The target, a DinB-like domain-containing protein: MDTFVNDKFYETRDQLFEEITLLSDAQFNRKPDKDKWSIAQVCHHLVLLDERVITVISSGLKKLDSTQNERKEIHTILLDRTKKFIAPEMIEPSIEPFEVEQMLNMLNESRKELMRFLSTIEDESILAKKSVMHPALGELSLDQWIELIYLHEQRHISQIKEIKLLCEIEK

The starting minibinder: MVSPEEFADYILENAADEEEADVYMWFYYFMFSDGDPTPKTEEEFEELKRRLREKGRKFRGFFRAR

Here is the predicted structure of the unmutated complex.
Amino acid sequence: MDTFVNDKFYETRDQLFEEITLLSDAQFNRKPDKDKWSIAQVCHHLVLLDERVITVISSGLKKLDSTQNERKEIHTILLDRTKKFIAPEMIEPSIEPFEVEQMLNMLNESRKELMRFLSTIEDESILAKKSVMHPALGELSLDQWIELIYLHEQRHISQIKEIKLLCEIEK
Amino acid sequence: MVSPEEFADYILENAADEEEADVYMWFYYFMFSDGDPTPKTEEEFEELKRRLREKGRKFRGFFRAR
């Protein structure tokens, strides 16, 4: 895997852990509103994404080369939190509380599996040539699907900071 | 944003099995979800599910209730 991409994964994950490691379990599970995720639920959503993106990239690796190779401006789209979507109950993160240490272990384990999967990709040059359709972005090359992982995590780090303010949580 | 019809057709053409289809549906719904109550994606998700059920007979073992 590209050294720059690996650095982004670790740098972003370090930022996430800076925001959550010192929280009490009560703070971690506090919802800012009945209809909004707690920090714990945001973190569980990140675990679910790590697990599921393996399937997307694996599926894309099996495909013929894409005829649509135009790079998308995903950085701008993912950092814009002015429009949001609701998850239906059956695919939402768990509503049961998590301990902070429990979630740190879950985040570490899902990321370890993701990084292990990415390390099996022998010819990284094909990542720009193959694509899977992203429902919001259209056809997205596999190298940009990989970039999306840490950009998506950065979006949720911003959400966690917002939850802390709404819940009056001091670091 | 890709329409529910376009994405349903993509899933039917590209998913190898029910597990892959469920993952594509997960990404359809959750990629930009922050947990706020803005129902547009929910309507689009229900439309996607309806279209997959209508076309599911083309895809052996494809459709799973969830």
């Amino acid at each position: 895997m590209d050294t720059f991409v690996n650095d982004k994964f670790y740098e972003t994950r370090d930022q996430l852990f800076e925001e959550i490691t010192l929280l009490s379990d009560a703070q971690f599970n506090r919802k800012p509103d009945k209809d909004k995720w707690s920090i714990a639920q945001v973190c569980h959503h990140l675990v679910l994404l790590d697990e599921r993106v393996i399937t997307v990239i694996s599926s894309g690796l099996k495909k013929l080369d894409s005829t649509q190779n135009e790079r998308k401006e995903i950085h701008t789209i993912l950092l814009d939190r002015t429009k949001k979507f609701i998850a239906p109950e059956m695919i939402e993160p768990s509503i049961e509380p998590f301990e902070v240490e429990q979630m740190l272990n879950m985040l570490n384990e899902s990321r370890k599996e993701l990084m292990r999967f990415l390390s099996t990709i022998e010819d990284e040059s094909i990542l720009a040539k193959k694509s899977v359709m992203h429902p919001a972005l259209g056809e997205l090359s596999l190298d940009q699907w990989i970039e999306l992982i840490y950009l998506h995590e950065q979006r949720h780090i911003s959400q966690i900071k917002e939850i802390k303010l709404l819940c009056e949580i001091e670091k | 944003m890709v329409s529910p019809e376009e994405f349903a057709d993509y899933i039917l053409e590209n998913a190898a099995d029910e597990e892959e289809a469920d993952v594509y549906m997960w990404f359809y719904y959750f990629m930009f979800s922050d947990g706020d109550p803005t129902p547009k994606t929910e309507e689009e998700f229900e439309e996607l599910k309806r279209r997959l059920r209508e076309k599911g007979r083309k895809f052996r073992g494809f459709f799973r209730a969830r």

The site is largely helical. Target L48, L49, V53, V56 and W145 form a hydrophobic patch under the binder's second helix, while the binder's first helix lies against target V132, M133 and P135. A binder loop reaches target W37, R81 and R155. Every structure and outcome here is computed; none comes from an assay. Residues belong to the binder unless marked as the target's.

F7M/V23Y/D34P changes F7, which rests on target M133 and P135, V23, against target R52 and T55, and D34, salt-bridged to target R81 and R155. The mutant comes out behind the starting design in the prediction. It cannot be placed reliably, so no swap can be singled out.

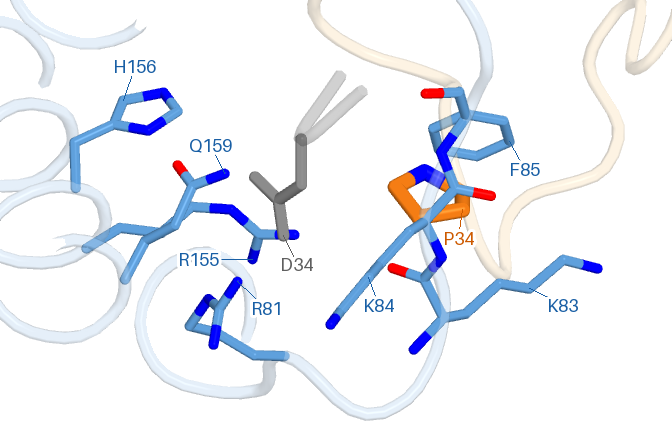
D34P laid onto the earlier pose, with the old side chain gray, the new one orange, and target residues including R81, R155 and Q159 blue. These views use one predicted model apiece and draw its polar contacts as dashes; the description keeps to bonds found in a majority of the models.

Y10W/W26D replaces a tyrosine hydrogen-bonded to target K63 and M133 and a tryptophan lying against target H45, L48, L49, R52 and I91. The pair is predicted to diminish binding. The new pose is uncertain, but aspartate probably suits that largely nonpolar surface poorly.

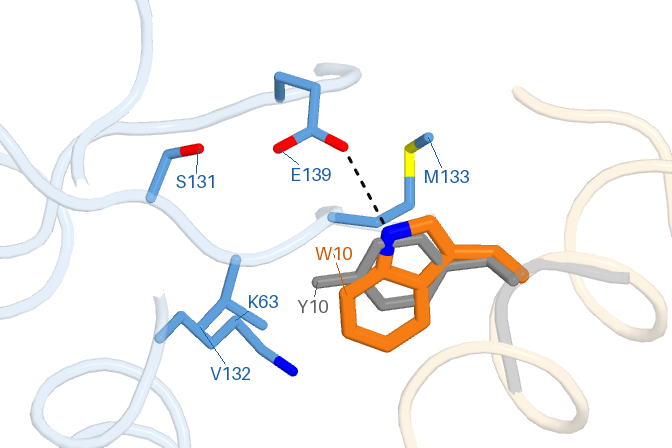
Y10W beside target K63, V132 and M133.

F30S/F32E/D34S removes the rings touching target H45, I91 and E92 (F30) and target L78, H134 and A136 (F32), along with D34's charge. Predicted binding is about unchanged. Without a dependable pose, contacts cannot explain this tolerance.

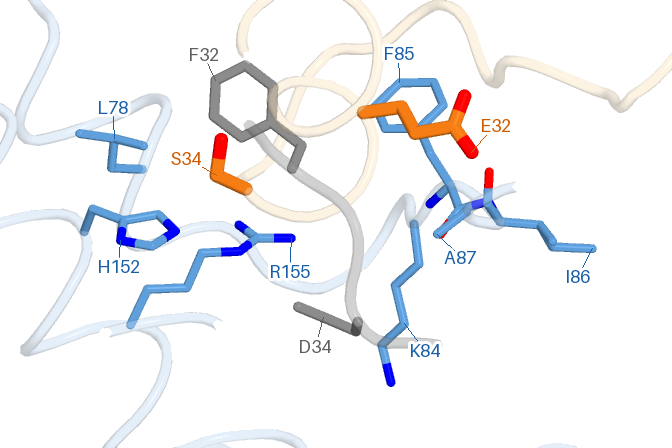
D34S and F32E laid onto the earlier pose, near target L78, F85 and R155.

F27Y/M31G/D34P alters F27 on the hydrophobic patch, M31 against target L49, H134, L148 and H152, and the salt-bridging D34. This combination comes out behind in the prediction, and its placement is too uncertain to suggest why.

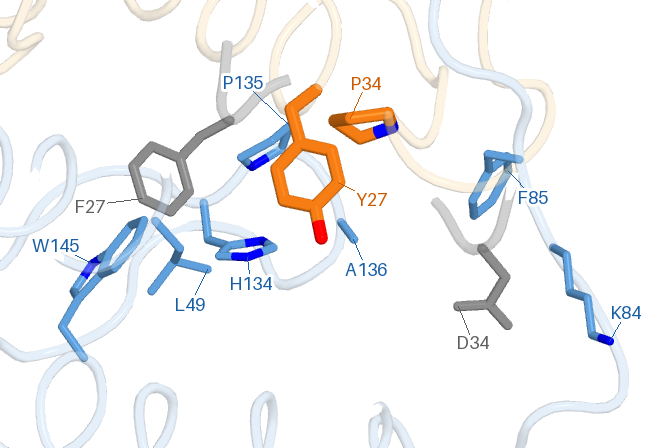
F27Y and D34P laid onto the earlier pose, with target L49, F85 and W145.

F7Q/E20D/F45Y changes F7 on target M133 and P135, E20, hydrogen-bonded to target S59, and F45, which grazes target I91. The swaps are predicted to diminish binding. No clear pose emerges; losing a ring or shortening the acid could each contribute.

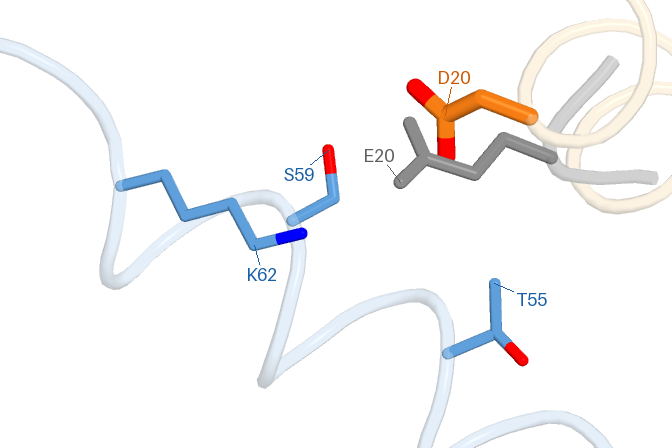
E20D laid onto the earlier pose, beside target T55, S59 and K62.

M1A/E20Q/K40L changes E20 again, together with M1, which brushes target P135 and A136, and K40, which has no lasting contact. In the prediction it comes out behind. Its geometry is unresolved, and the starting design remains the best design so far.

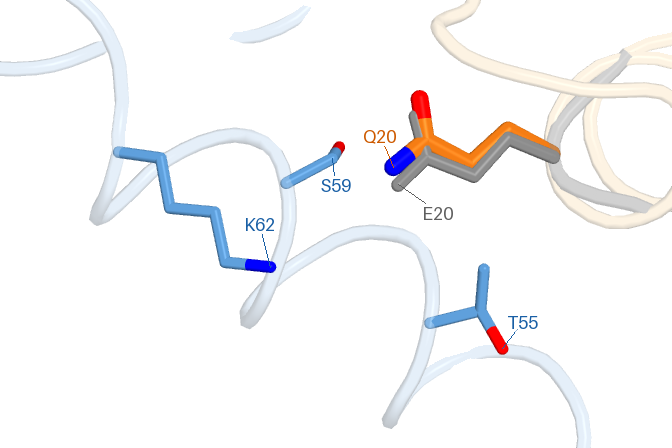
E20Q near target T55, S59 and K62.

M31G alone removes the side chain touching target L49, H134, L148 and H152. It comes out far ahead in the prediction and becomes the best design so far. The binder shifts, G31's backbone hydrogen-bonds to target H152, and F27 reaches target P135. Glycine probably lets the main chain approach more closely. In F27Y/M31G/D34P, the accompanying swaps apparently masked this benefit.

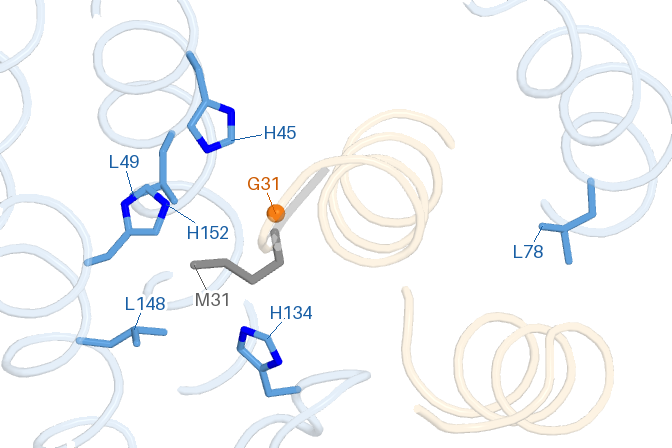
M31G among target L49, H134, L148 and H152.

E18H/S33K/G35L changes E18 on target I77, S33 on target W37, and G35, which skims target D35, K36 and W37. It is predicted to diminish binding. In a shifted pose, H18 loses contact, K33 meets target A87 and M90, and L35 meets target L78. D34 loses its salt bridge to target R155, so displacing the loop may be the cost.

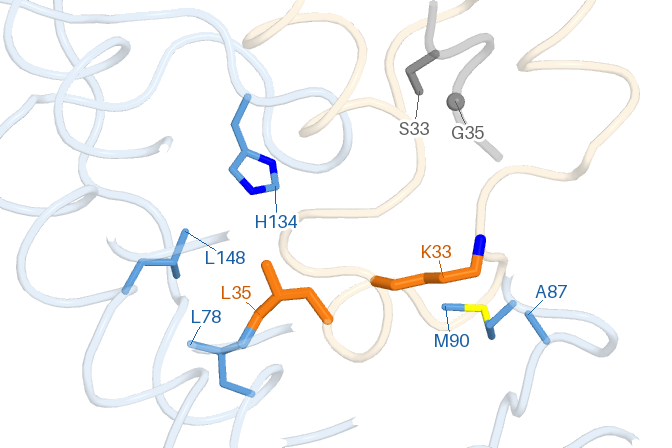
G35L and S33K near target L78, A87 and M90, with the old binder laid onto the new pose.

R66N swaps the terminal residue, which makes no consistent contact. The prediction is essentially level, and the swap is not kept. Although the pose shifts, N66 also stays off the target, which probably explains the indifference.

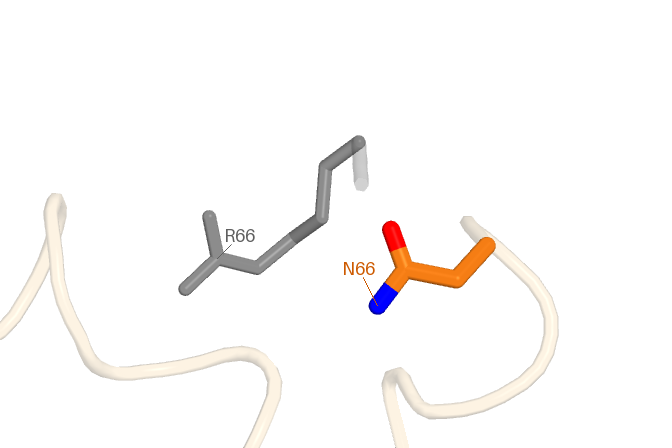
R66N with the old binder laid onto the new pose and no target residue close enough to draw.

Y24T/F63M changes Y24, which lies on target V56 and V132 and hydrogen-bonds to target S59, and F63, outside the interface. The mutant comes out far behind in the prediction, with no trustworthy pose. The likelier cause is threonine being too small to span those valines, though the swaps are not separated.

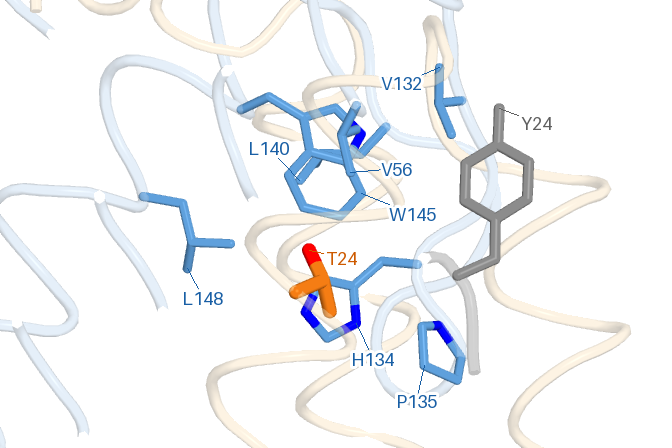
Y24T laid onto the earlier pose, near target V56, V132 and W145.

F7Y/Y24F/D36P changes F7 on target M133 and P135, Y24 on the target valines, and D36, salt-bridged to target K36. It is predicted to boost binding, and all three swaps carry forward. The pose shifts, both rings keep their packing partners, and P36 settles against target D35, K36 and W37. The hydroxyl at position 24 thus seems dispensable.

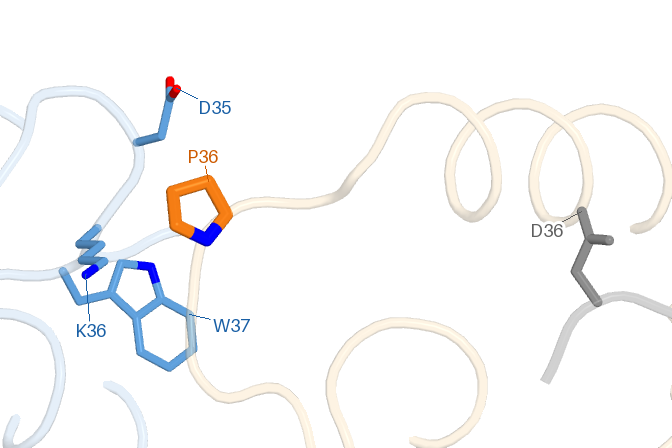
D36P beside target D35, K36 and W37, with the old binder laid onto the new pose.

F30Q replaces a ring now resting on target I91 and E92. This mutant comes out ahead in the prediction and is kept. Q30 retains those neighbours, adds target A87 and hydrogen-bonds to the backbone of target I91. An amide plausibly suits this loop's exposed main chain better than a phenyl ring.

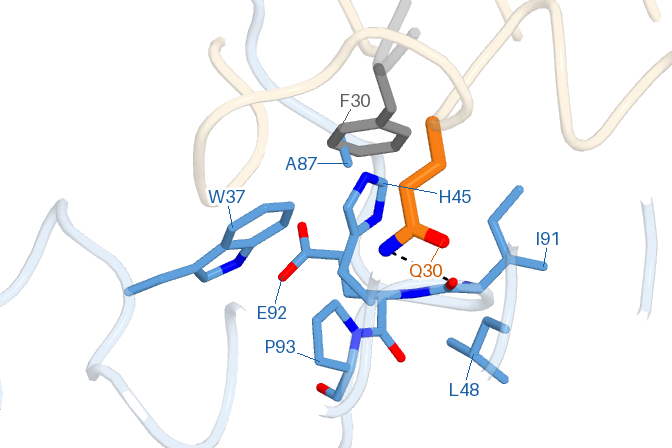
F30Q with target A87, I91 and E92.

P36D restores aspartate where proline leans on target D35, K36 and W37. The reversal is predicted to diminish binding. D36 forms salt bridges with target K36 and K84, but these apparently do not repay proline's packing or rigidity. Exposed charge pairs often gain little because water competes for them.

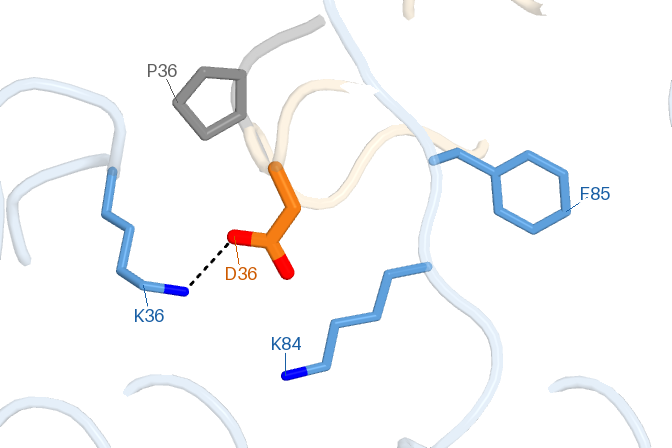
P36D near target K36, K84 and F85, with the old binder laid onto the new pose.

W26F shrinks the ring that covers target H45, L48, L49, R52 and I91 and hydrogen-bonds to the backbone of target I91. It comes out behind in the prediction. F26 loses that bond and the contact with target H45, suggesting that the indole's breadth and NH group are useful here.

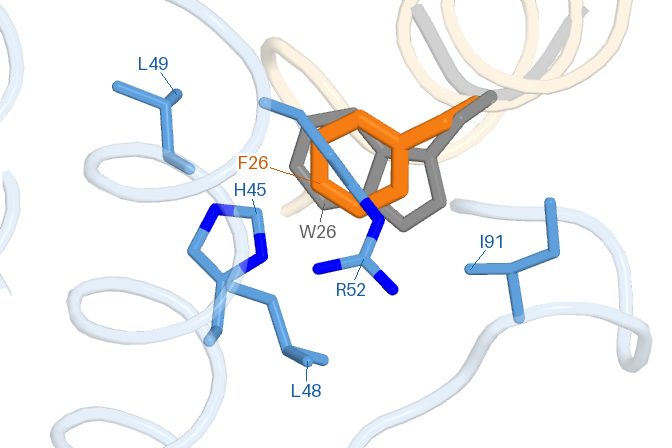
W26F among target H45, L48, L49, R52 and I91.

Y29D/P36T changes Y29, against target P88 and I91, and the proline on target D35, K36 and W37. It is predicted to diminish binding greatly. D29 keeps only target I91, and T36 merely grazes target D35 and I86. Thinner packing at either position may be responsible.

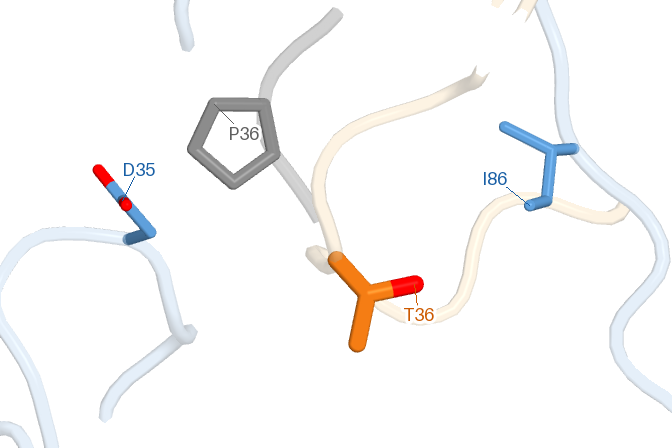
P36T near target D35 and I86, with the old binder laid onto the new pose.

M25A/Q30M/G31E changes M25, which lacks a stable contact, Q30, bonded to target I91, and G31, lightly touching target H45, L49 and H152. In the prediction it comes out far behind. M30 packs more widely but loses glutamine's hydrogen bond, while E31 reaches target L49, H134, L148 and H152. Despite new hydrogen bonds, burying a charge where glycine is favored may be expensive.

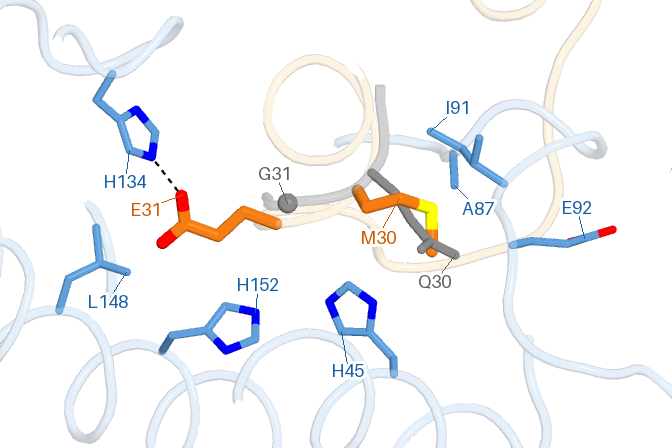
Q30M and G31E with target H45, I91, H134 and H152.

Y29I puts a branched aliphatic side chain in place of the ring on target P88 and I91. The swap is predicted to diminish binding. I29 touches the same residues, so its contacts do not explain the loss; isoleucine may simply fit less well.

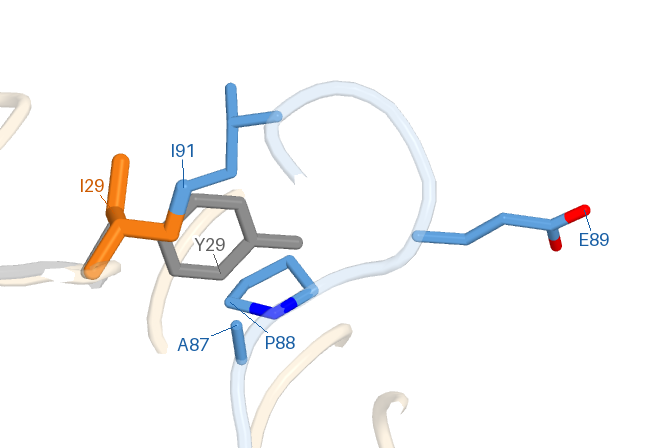
Y29I beside target P88 and I91.

E19K/F32L changes E19, hydrogen-bonded to target T55, and F32, against target I77, L78, F85, H134, A136 and L137. The pair comes out ahead in the prediction and is kept. The binder shifts, K19 hardly reaches target T55, L32 retains target H134, A136 and L137, and E18 meets target R81. The smaller leucine may allow better seating, but either swap could be responsible.

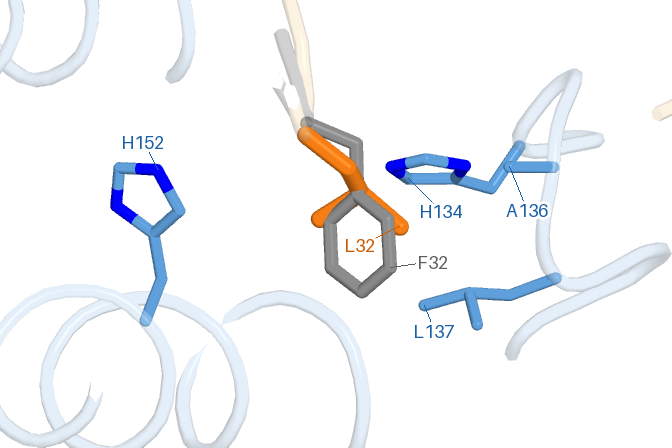
F32L near target H134, A136 and L137, with the old binder laid onto the new pose.

The best design overall carries F7Y/E19K/Y24F/F30Q/M31G/F32L/D36P. It comes out far ahead of the start in the prediction, with a confidently modelled interface.

Its sequence: MVSPEEYADYILENAADEKEADVFMWFYYQGLSDGPPTPKTEEEFEELKRRLREKGRKFRGFFRAR

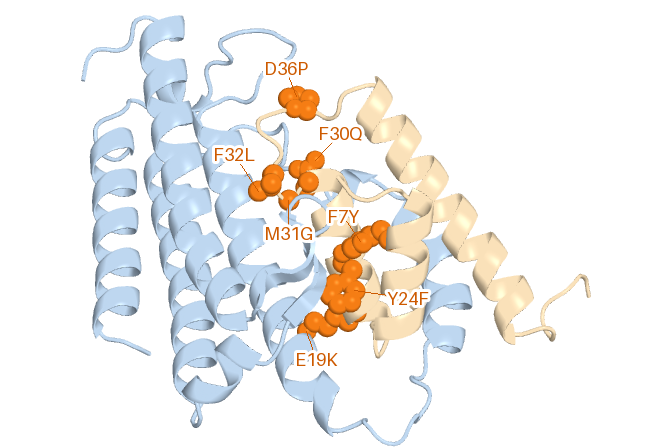
The final complex, with the target pale blue, the binder pale orange and the changed side chains as orange spheres.

Against this target, the predictions favor an aromatic face on the binder's second helix: F24 on target V56 and V132, W26 and F27 over the patch around target L49, and Y29 against target I91. Single swaps support tryptophan over phenylalanine at 26 and tyrosine over isoleucine at 29, while the case for 24 and 27 rests on contacts and combined swaps. Y7 and Y10 extend the interface over target M133.

Where that helix gives way to a loop, the predictions favor glutamine at 30 beside target I91 and E92, glycine at 31 next to target H152, and proline at 36 against target W37. Leucine at 32 is supported only alongside K19, and D34 keeps its salt bridge to target R155. They disfavor mutants that put small or acidic residues on the aromatic face, place a long side chain at 31, or trade the proline for extra salt bridges.